The target was BolA-like protein 3.

Target sequence: MRSIFFRNKQLPWLLQRSQYTTEDKTEGEQRLLQILREKFPGLSAVHVEDVSGGCGSMYDVQIEAEEFRGKRTVMQHRMVNEALKCEIENMHGLRISTSVPDTSS

Starting nanobody (the binder), numbered sequentially along the chain: EVQLVESGGGLVQPGGSLRLSCVGSGRTSLLSPQGWYRQAPGQEPEFLARIKRSGRTRYADSVKGRFTISRDLAKSTVYLQMDYLKPEDTAVYYCNAWVRGDFRYAWGQGTQVTVSS

A model of the two together, with the target as the first chain:
């Protein structure tokens, strides 16, 4: 029996990358994801969630990127704020969580 | 850590119903959002439904009106109620959840649903 058991890291990202349609994300979530992918080519994980009930006014952003290595959390968050600055003008809230990739992968 | 286990799959006749369960264990307070996907042999994985921490739901057009996602937070369980099943719904069904703080998705092992007369 072949198990599609994703025990640790990396296999779930293959499912996410391979071909999912945009059907599972709102237009606002897709737009922020595209910006983050463009501004952080070294990202290894990203999640954007509209937490305003679909109105696009509040987002939770979680991003893991090599660009954050060696920087304190406040600077990592500033980098995300700068990347999204044009989109933030239309938001009531933004929660940012950042991480540096595990080099041992 | 966090683990997800699907159950409730099986053989069902066309027009029948099944309810899938996805039980989380470990640090389940970190799970949001949670969703259901399926993959038939030789096909790309297909998004079916998602439920956000707020309780809002989203459905793929192919299953809207037939499938319903719901949850019981006290049991750390997400459900997929599947009605009016068709042979085209035959697939392995997976649940997933974004694991806050781990920066990754957790996936279940999958449960087989077969719709056949």
């Amino acid at each position: 029996m072949r198990s599609i058991f994703f025990r640790n890291k990396q296999l779930p990202w293959l499912l996410q990358r391979s071909q999912y349609t945009t059907e599972d994300k709102t237009e606002g979530e897709q737009r922020l994801l595209q910006i983050l992918r463009e501004k952080f080519p070294g990202l290894s994980a990203v999640h954007v969630e509209d937490v305003s009930g679909g109105c696009g006014s509040m987002y939770d952003v979680q991003i893991e990127a090599e660009e954050f290595r060696g920087k304190r959390t406040v600077m990592q968050h500033r980098m995300v704020n700068e990347a999204l600055k044009c989109e933030i003008e239309n938001m009531h809230g933004l929660r940012i969580s950042t991480s540096v990739p595990d080099t041992s992968s | 850590e966090v683990q997800l286990v699907e159950s409730g799959g099986g053989l069902v006749q066309p027009g029948g119903s099944l309810r899938l369960s996805c039980v989380g264990s470990g640090r389940t307070s970190l799970l949001s959002p949670q969703g259901w996907y399926r993959q038939a042999p030789g096909q790309e994985p297909e998004f079916l439904a998602r439920i956000k921490r707020s309780g809002r739901t989203r459905y793929a057009d192919s299953v809207k009106g037939r499938f319903t996602i719901s949850r019981d937070l006290a049991k750390s369980t997400v459900y997929l109620q599947m009605d009016y099943l068709k042979p085209e719904d035959t697939a392995v069904y997976y649940c997933n959840a974004w694991v806050r703080g781990d920066f990754r998705y957790a996936w279940g092992q999958g449960t087989q649903v077969t719709v056949s007369s």

All structures and binding outcomes described here were computed rather than measured.

## Variant 1

The binder replacements S32T, R56E and F103W were together predicted to boost binding, and became the baseline. In CDR1, T32 hydrogen-bonded to target E49, which serine had only grazed. In CDR2, E56 stayed against target G53 but bonded to the backbone of G54 instead. In CDR3, W103 covered the same target strand residues as phenylalanine, Q62–E64 and S97–S99, plausibly more fully with its larger ring. Binder R100 also gained hydrogen bonds to target Q62 and S97. No single replacement could be credited.

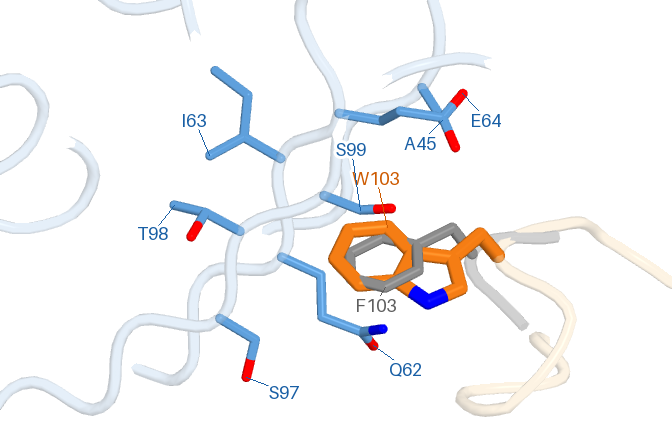
F103W beside target Q62–E64 and S97–S99, with the old side chain gray, the new one orange and target residues blue. Dashes in these pictures mark polar contacts in a single prediction; the text counts only contacts that most of the models share.

## Variant 2

T32I with R58T was predicted to diminish binding. Isoleucine lacked the hydroxyl that had bonded to target E49. In CDR2, R58 had lain along a target loop, hydrogen-bonding to the backbone of E23 and K25, whereas the short threonine scarcely reached E23. The binder shifted, and the baseline was kept.

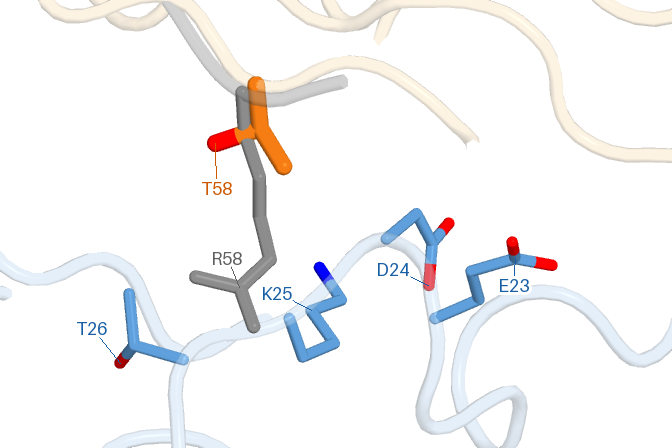
R58T beside target E23–T26.

## Variant 3

Pairing R53K with R58Q in CDR2 was also predicted to diminish binding. Binder R53 had sat near the like-charged target R95, while lysine only brushed target E49. Q58 still rested on target D24 but lost arginine's backbone hydrogen bonds, a likely cost, and the binder moved.

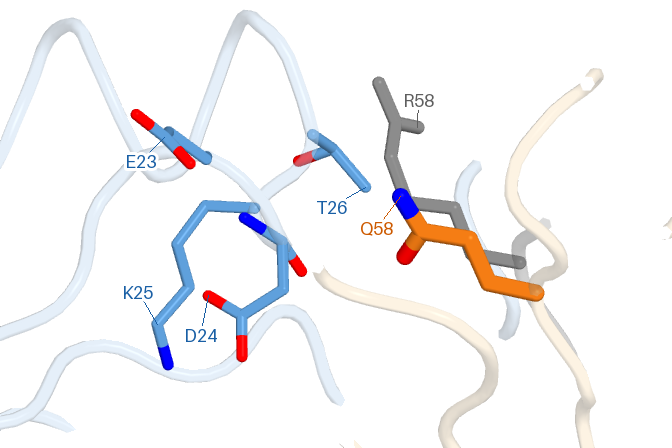
R58Q beside target E23–T26.

## Variant 4

R100H and W103N, both in CDR3, were predicted to diminish binding sharply. R100 had formed a salt bridge with target D60 and hydrogen bonds to target Q62 and S97. Histidine is shorter and mostly neutral, and asparagine offers little of tryptophan's surface. No reliable complex was modelled, so the new contacts were unknown.

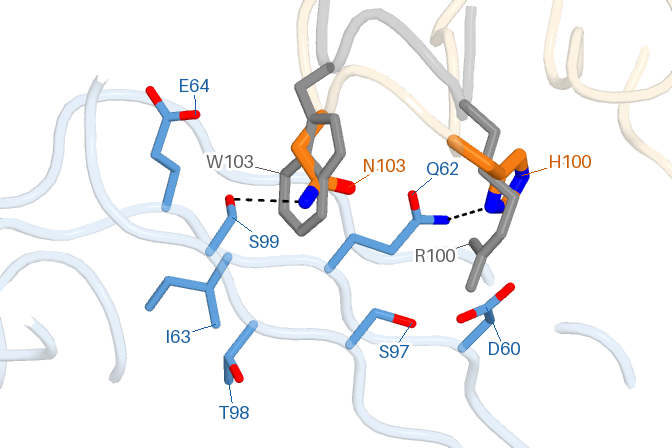
W103N and R100H with target D60, Q62–E64 and S97–S99.

## Variant 5

A large predicted drop in binding followed T32I, R100H and Y105I. The old side chains had made polar contacts with target E49, D60 and K25, respectively. The binder could not be placed with confidence even with W103 present, suggesting that this ring alone could not hold the interface.

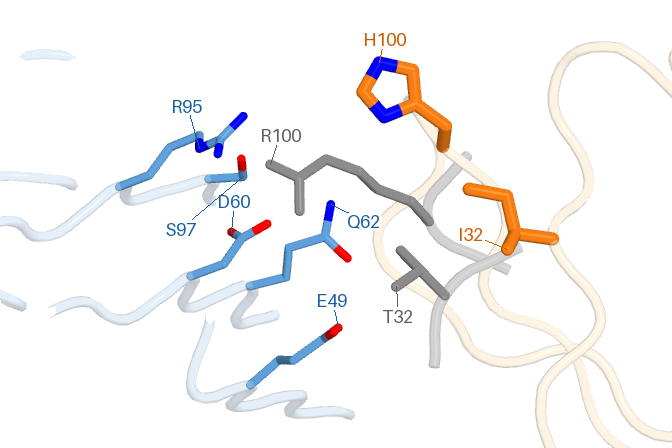
R100H and T32I with target E49, D60, Q62, R95 and S97.

## Variant 6

Combining R58H with R100Y was predicted to diminish binding. H58 lost the bonds to the target loop backbone and made only glancing contact with target T26. Y100 gave up the salt bridge to target D60, but lay against target H47 and Q62 and hydrogen-bonded to E49. Binder K52 also lost its bond to the target D50 backbone. Either replacement could have been responsible.

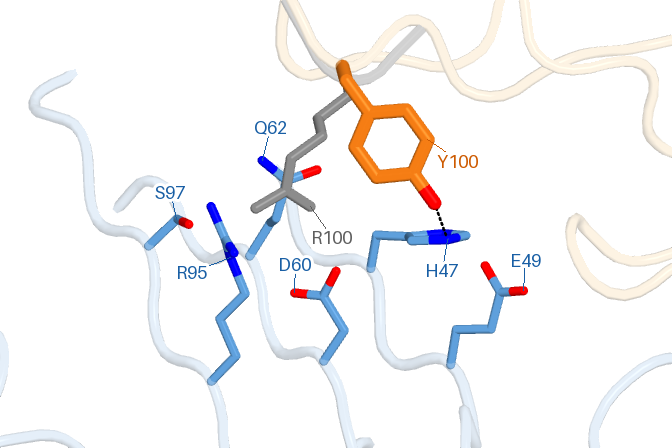
R100Y among target H47, E49, D60, Q62, R95 and S97.

## Variant 7

W98F and R100F were predicted to diminish binding greatly. In CDR3, W98 had rested on target H47 and Q62 and hydrogen-bonded to Q62. Phenylalanine has no polar side-chain atoms, so it could reproduce neither that bond nor the salt bridge of R100. The model found no dependable arrangement.

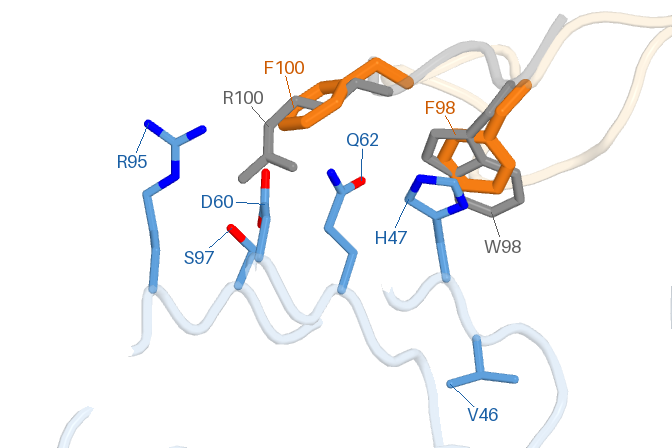
R100F and W98F with target H47, D60, Q62 and S97.

## Variant 8

At the same positions, W98L and R100Q were predicted to diminish binding steeply. Leucine removed the ring that had met target H47 and Q62, and glutamine removed the charge that had paired with target D60. The binder's placement was again uncertain.

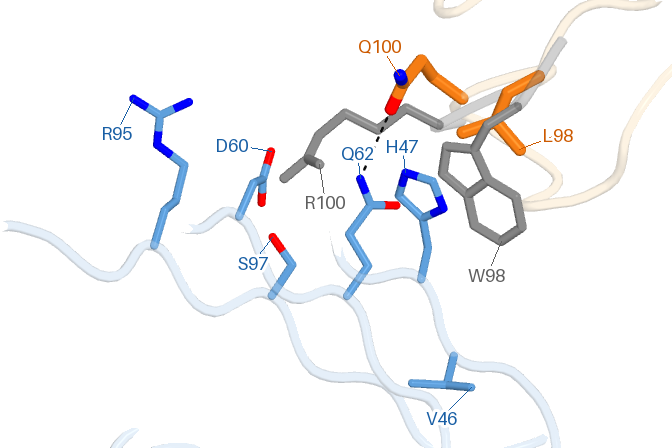
R100Q and W98L with target H47, D60, Q62 and S97.

## Variant 9

With E56Y and W103E, predicted binding was greatly diminished and no credible complex emerged. E56 had bonded to the target G54 backbone, and W103 had covered the target strands. Glutamate at 103 would trade a broad ring for a negative charge near target E64, probably a poor match.

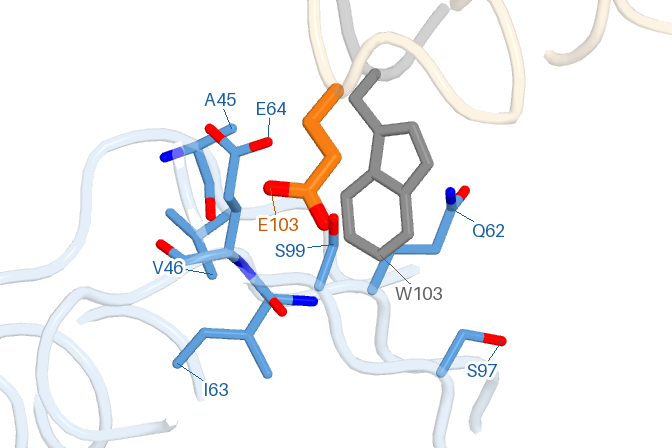
W103E, laid onto the baseline pose, with target Q62–E64, S97 and S99.

## Variant 10

The CDR3 replacements R100A, W103Q and Y105T were predicted to diminish binding severely. All shortened side chains that had reached the target: at D60, across Q62–E64 and S97–S99, and at K25. The lost reach and surface may explain why no trustworthy complex was obtained.

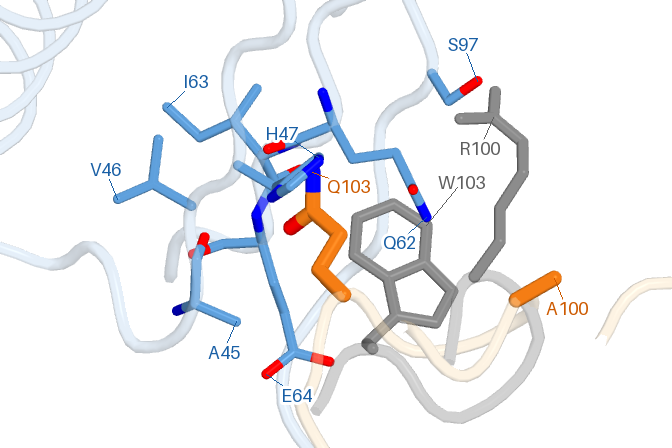
W103Q and R100A, laid onto the baseline pose, with target H47, Q62–E64 and S97.

## Variant 11

T32S and R50W were predicted to boost binding. Serine kept the hydrogen bond to target E49. In CDR2, R50 had formed a salt bridge with target E29 but sat near the positive target K25. W50 gave up the bridge, kept a hydrogen bond to the target D24 backbone and added close packing against D24. That packing and the relief of repulsion may have outweighed the loss. Both replacements entered the baseline.

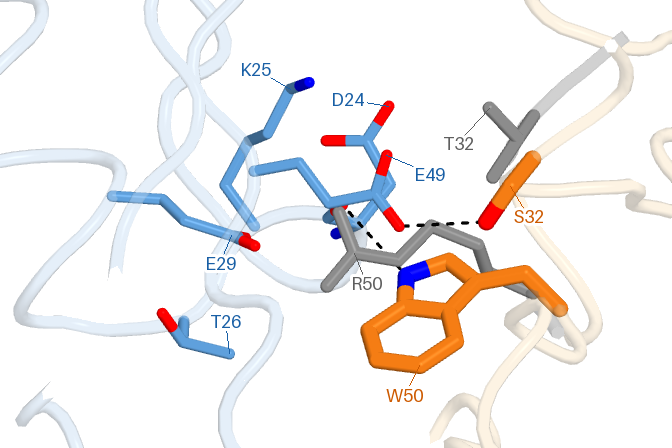
R50W and T32S with target D24–T26, E29 and E49.

## Variant 12

S32L, P33L and Y105F together were predicted to diminish binding markedly, leaving the complex poorly defined. L32 could not hydrogen-bond to target E49 as serine had. Binder P33 and Y105 had touched the target only lightly, so their contacts explained little, although losing proline might have loosened CDR1.

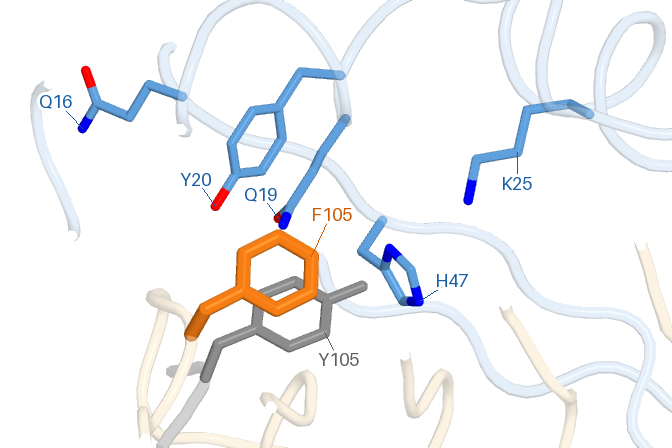
Y105F with target Q16, Q19, Y20, K25 and H47.

## Variant 13

N96R with R100Y was predicted to boost binding, and both were carried forward. In CDR3, N96 had made no lasting contact, whereas the longer, positive arginine hydrogen-bonded to target S18 and formed a salt bridge with target D24. Y100 lost the bridge to target D60 but also escaped the like-charged target R95. As the binder shifted, this tyrosine settled against target H47, E49, D60 and Q62, hydrogen-bonding to H47 and E49. Since R100Y had also appeared in variant 6, its value may have depended on its companions, including R58 and R96.

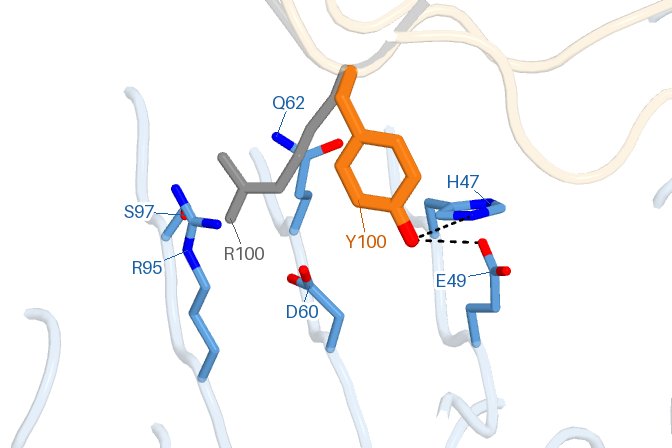
R100Y among target H47, E49, D60, Q62, R95 and S97.

## Variant 14

Predicted binding fell heavily with W50K, W103N and Y105V, and no convincing complex was modelled. The aromatic side chains removed had rested on target D24, the target strands and target L15, respectively. Besides losing that surface, the variant probably restored a positive charge near target K25.

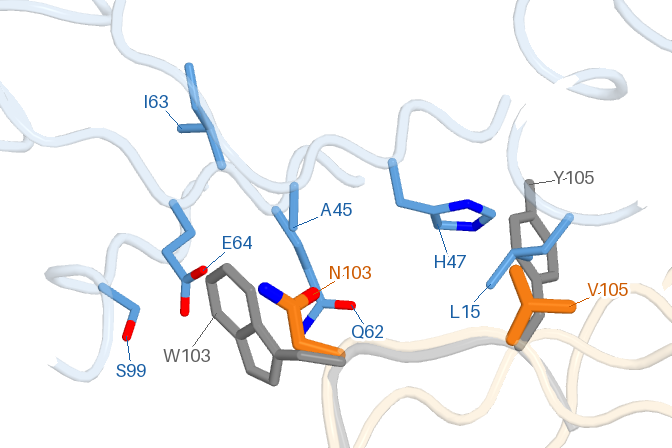
W103N and Y105V, laid onto the baseline pose, with target L15, H47, Q62–E64 and S99.

## Variant 15

P33D and R96G were predicted to diminish binding strongly. D33 engaged the target more than proline had, pairing with K25 and hydrogen-bonding to H47, but lay near the negative E49. G96 lost arginine's links to target S18 and D24. The binder shifted, and its Y37, K52 and R58 lost hydrogen bonds, which may have outweighed the gains.

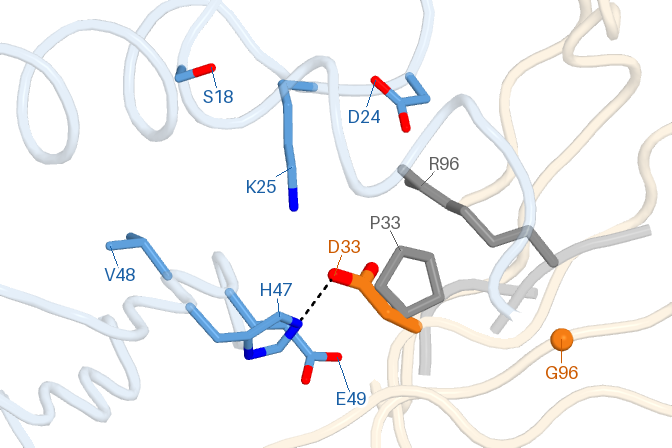
P33D and R96G with target S18, D24, K25, H47 and E49.

## Variant 16

W50N plus R58H was predicted to diminish binding. N50 kept the bond to the target D24 backbone but not tryptophan's packing. H58 leaned on target D24 and bonded to the E23 backbone, but no longer to that of K25. The binder moved, perhaps because the smaller side chains held this loop less well.

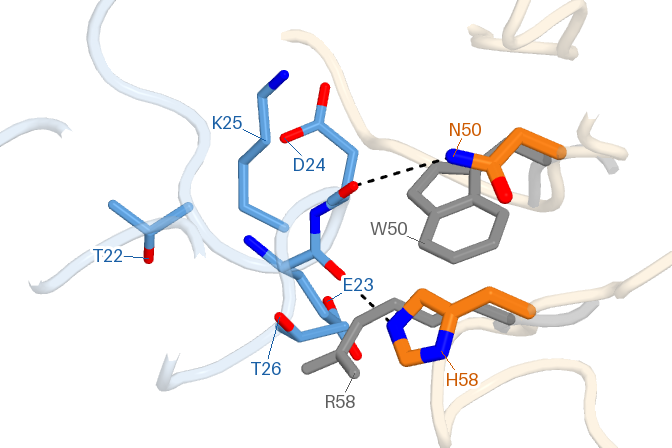
R58H and W50N along target T22–T26.

## Variant 17

S32N, S54T and E56W were predicted to diminish binding substantially. N32 still hydrogen-bonded to target E49, and binder position 54 remained without steady contact. W56 spread over target T26, D50, G53 and G54 but lost the G54 backbone bond. Its bulk may have displaced the binder, which shifted and lost framework contacts from E44 to target R17 and from P45 to target L14.

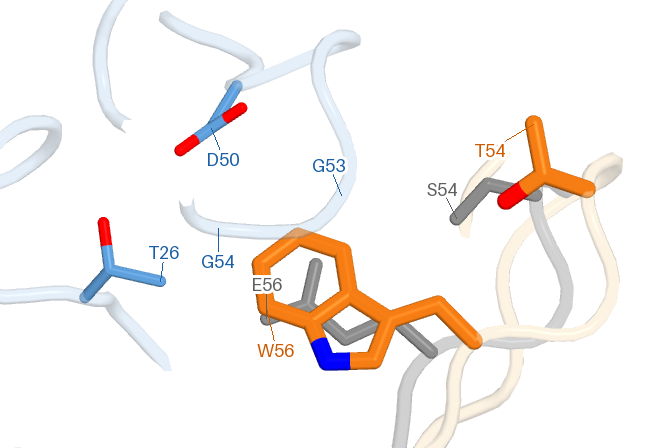
E56W and S54T with target T26, D50, G53 and G54.

## Variant 18

S32A with R104K was predicted to diminish binding considerably. Alanine lost the hydrogen bond to target E49, while neither side chain at binder position 104 held the target, making S32A the likelier cause. Binder R53 gained salt bridges to target E49 and D60, but framework contacts with target L14, R17 and E23 disappeared. The local changes did not fully explain so large an effect.

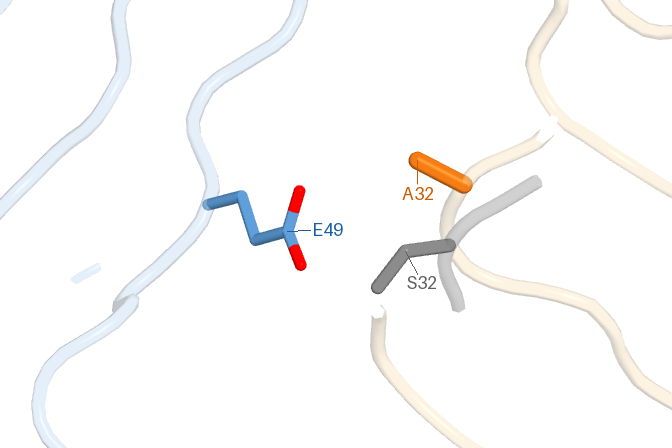
S32A beside target E49.

## What the predictions favored

Variant 13 was the best overall, with a confidently modelled interface and far stronger predicted binding than the starting nanobody. It carried R50W, R56E, N96R, R100Y and F103W, with position 32 back to serine.

Final sequence: EVQLVESGGGLVQPGGSLRLSCVGSGRTSLLSPQGWYRQAPGQEPEFLAWIKRSGETRYADSVKGRFTISRDLAKSTVYLQMDYLKPEDTAVYYCRAWVYGDWRYAWGQGTQVTVSS

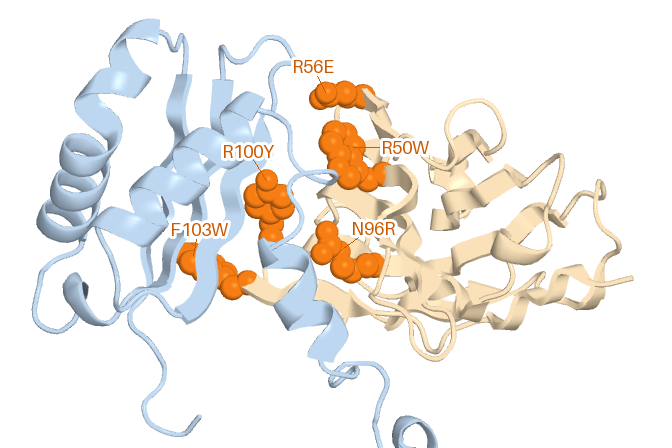
The final complex, with the target pale blue, the binder pale orange and side chains that differ from the start as orange spheres.

On the target's strands, the predictions favored large binder aromatics: W103 across Q62–E64 and S97–S99, and W98 and Y100, which can also hydrogen-bond, around H47, E49 and Q62. A small hydroxyl side chain at binder position 32 suited target E49.

At the target's E23–K25 loop, they favored tryptophan at binder position 50, arginine at 58 to reach the backbone, and arginine at 96 to pair with D24. Binder E56 held the neighboring target glycine loop, while the unchanged Y37, F47 and K52 supported the interface.

The predictions disfavored variants that shortened R58, removed the ring at 98 or 103, put a nonpolar residue at 32 or placed a bulky aromatic at 56. Because replacements always came in groups, these preferences remained inferences, and new contacts often failed to help when established ones were lost.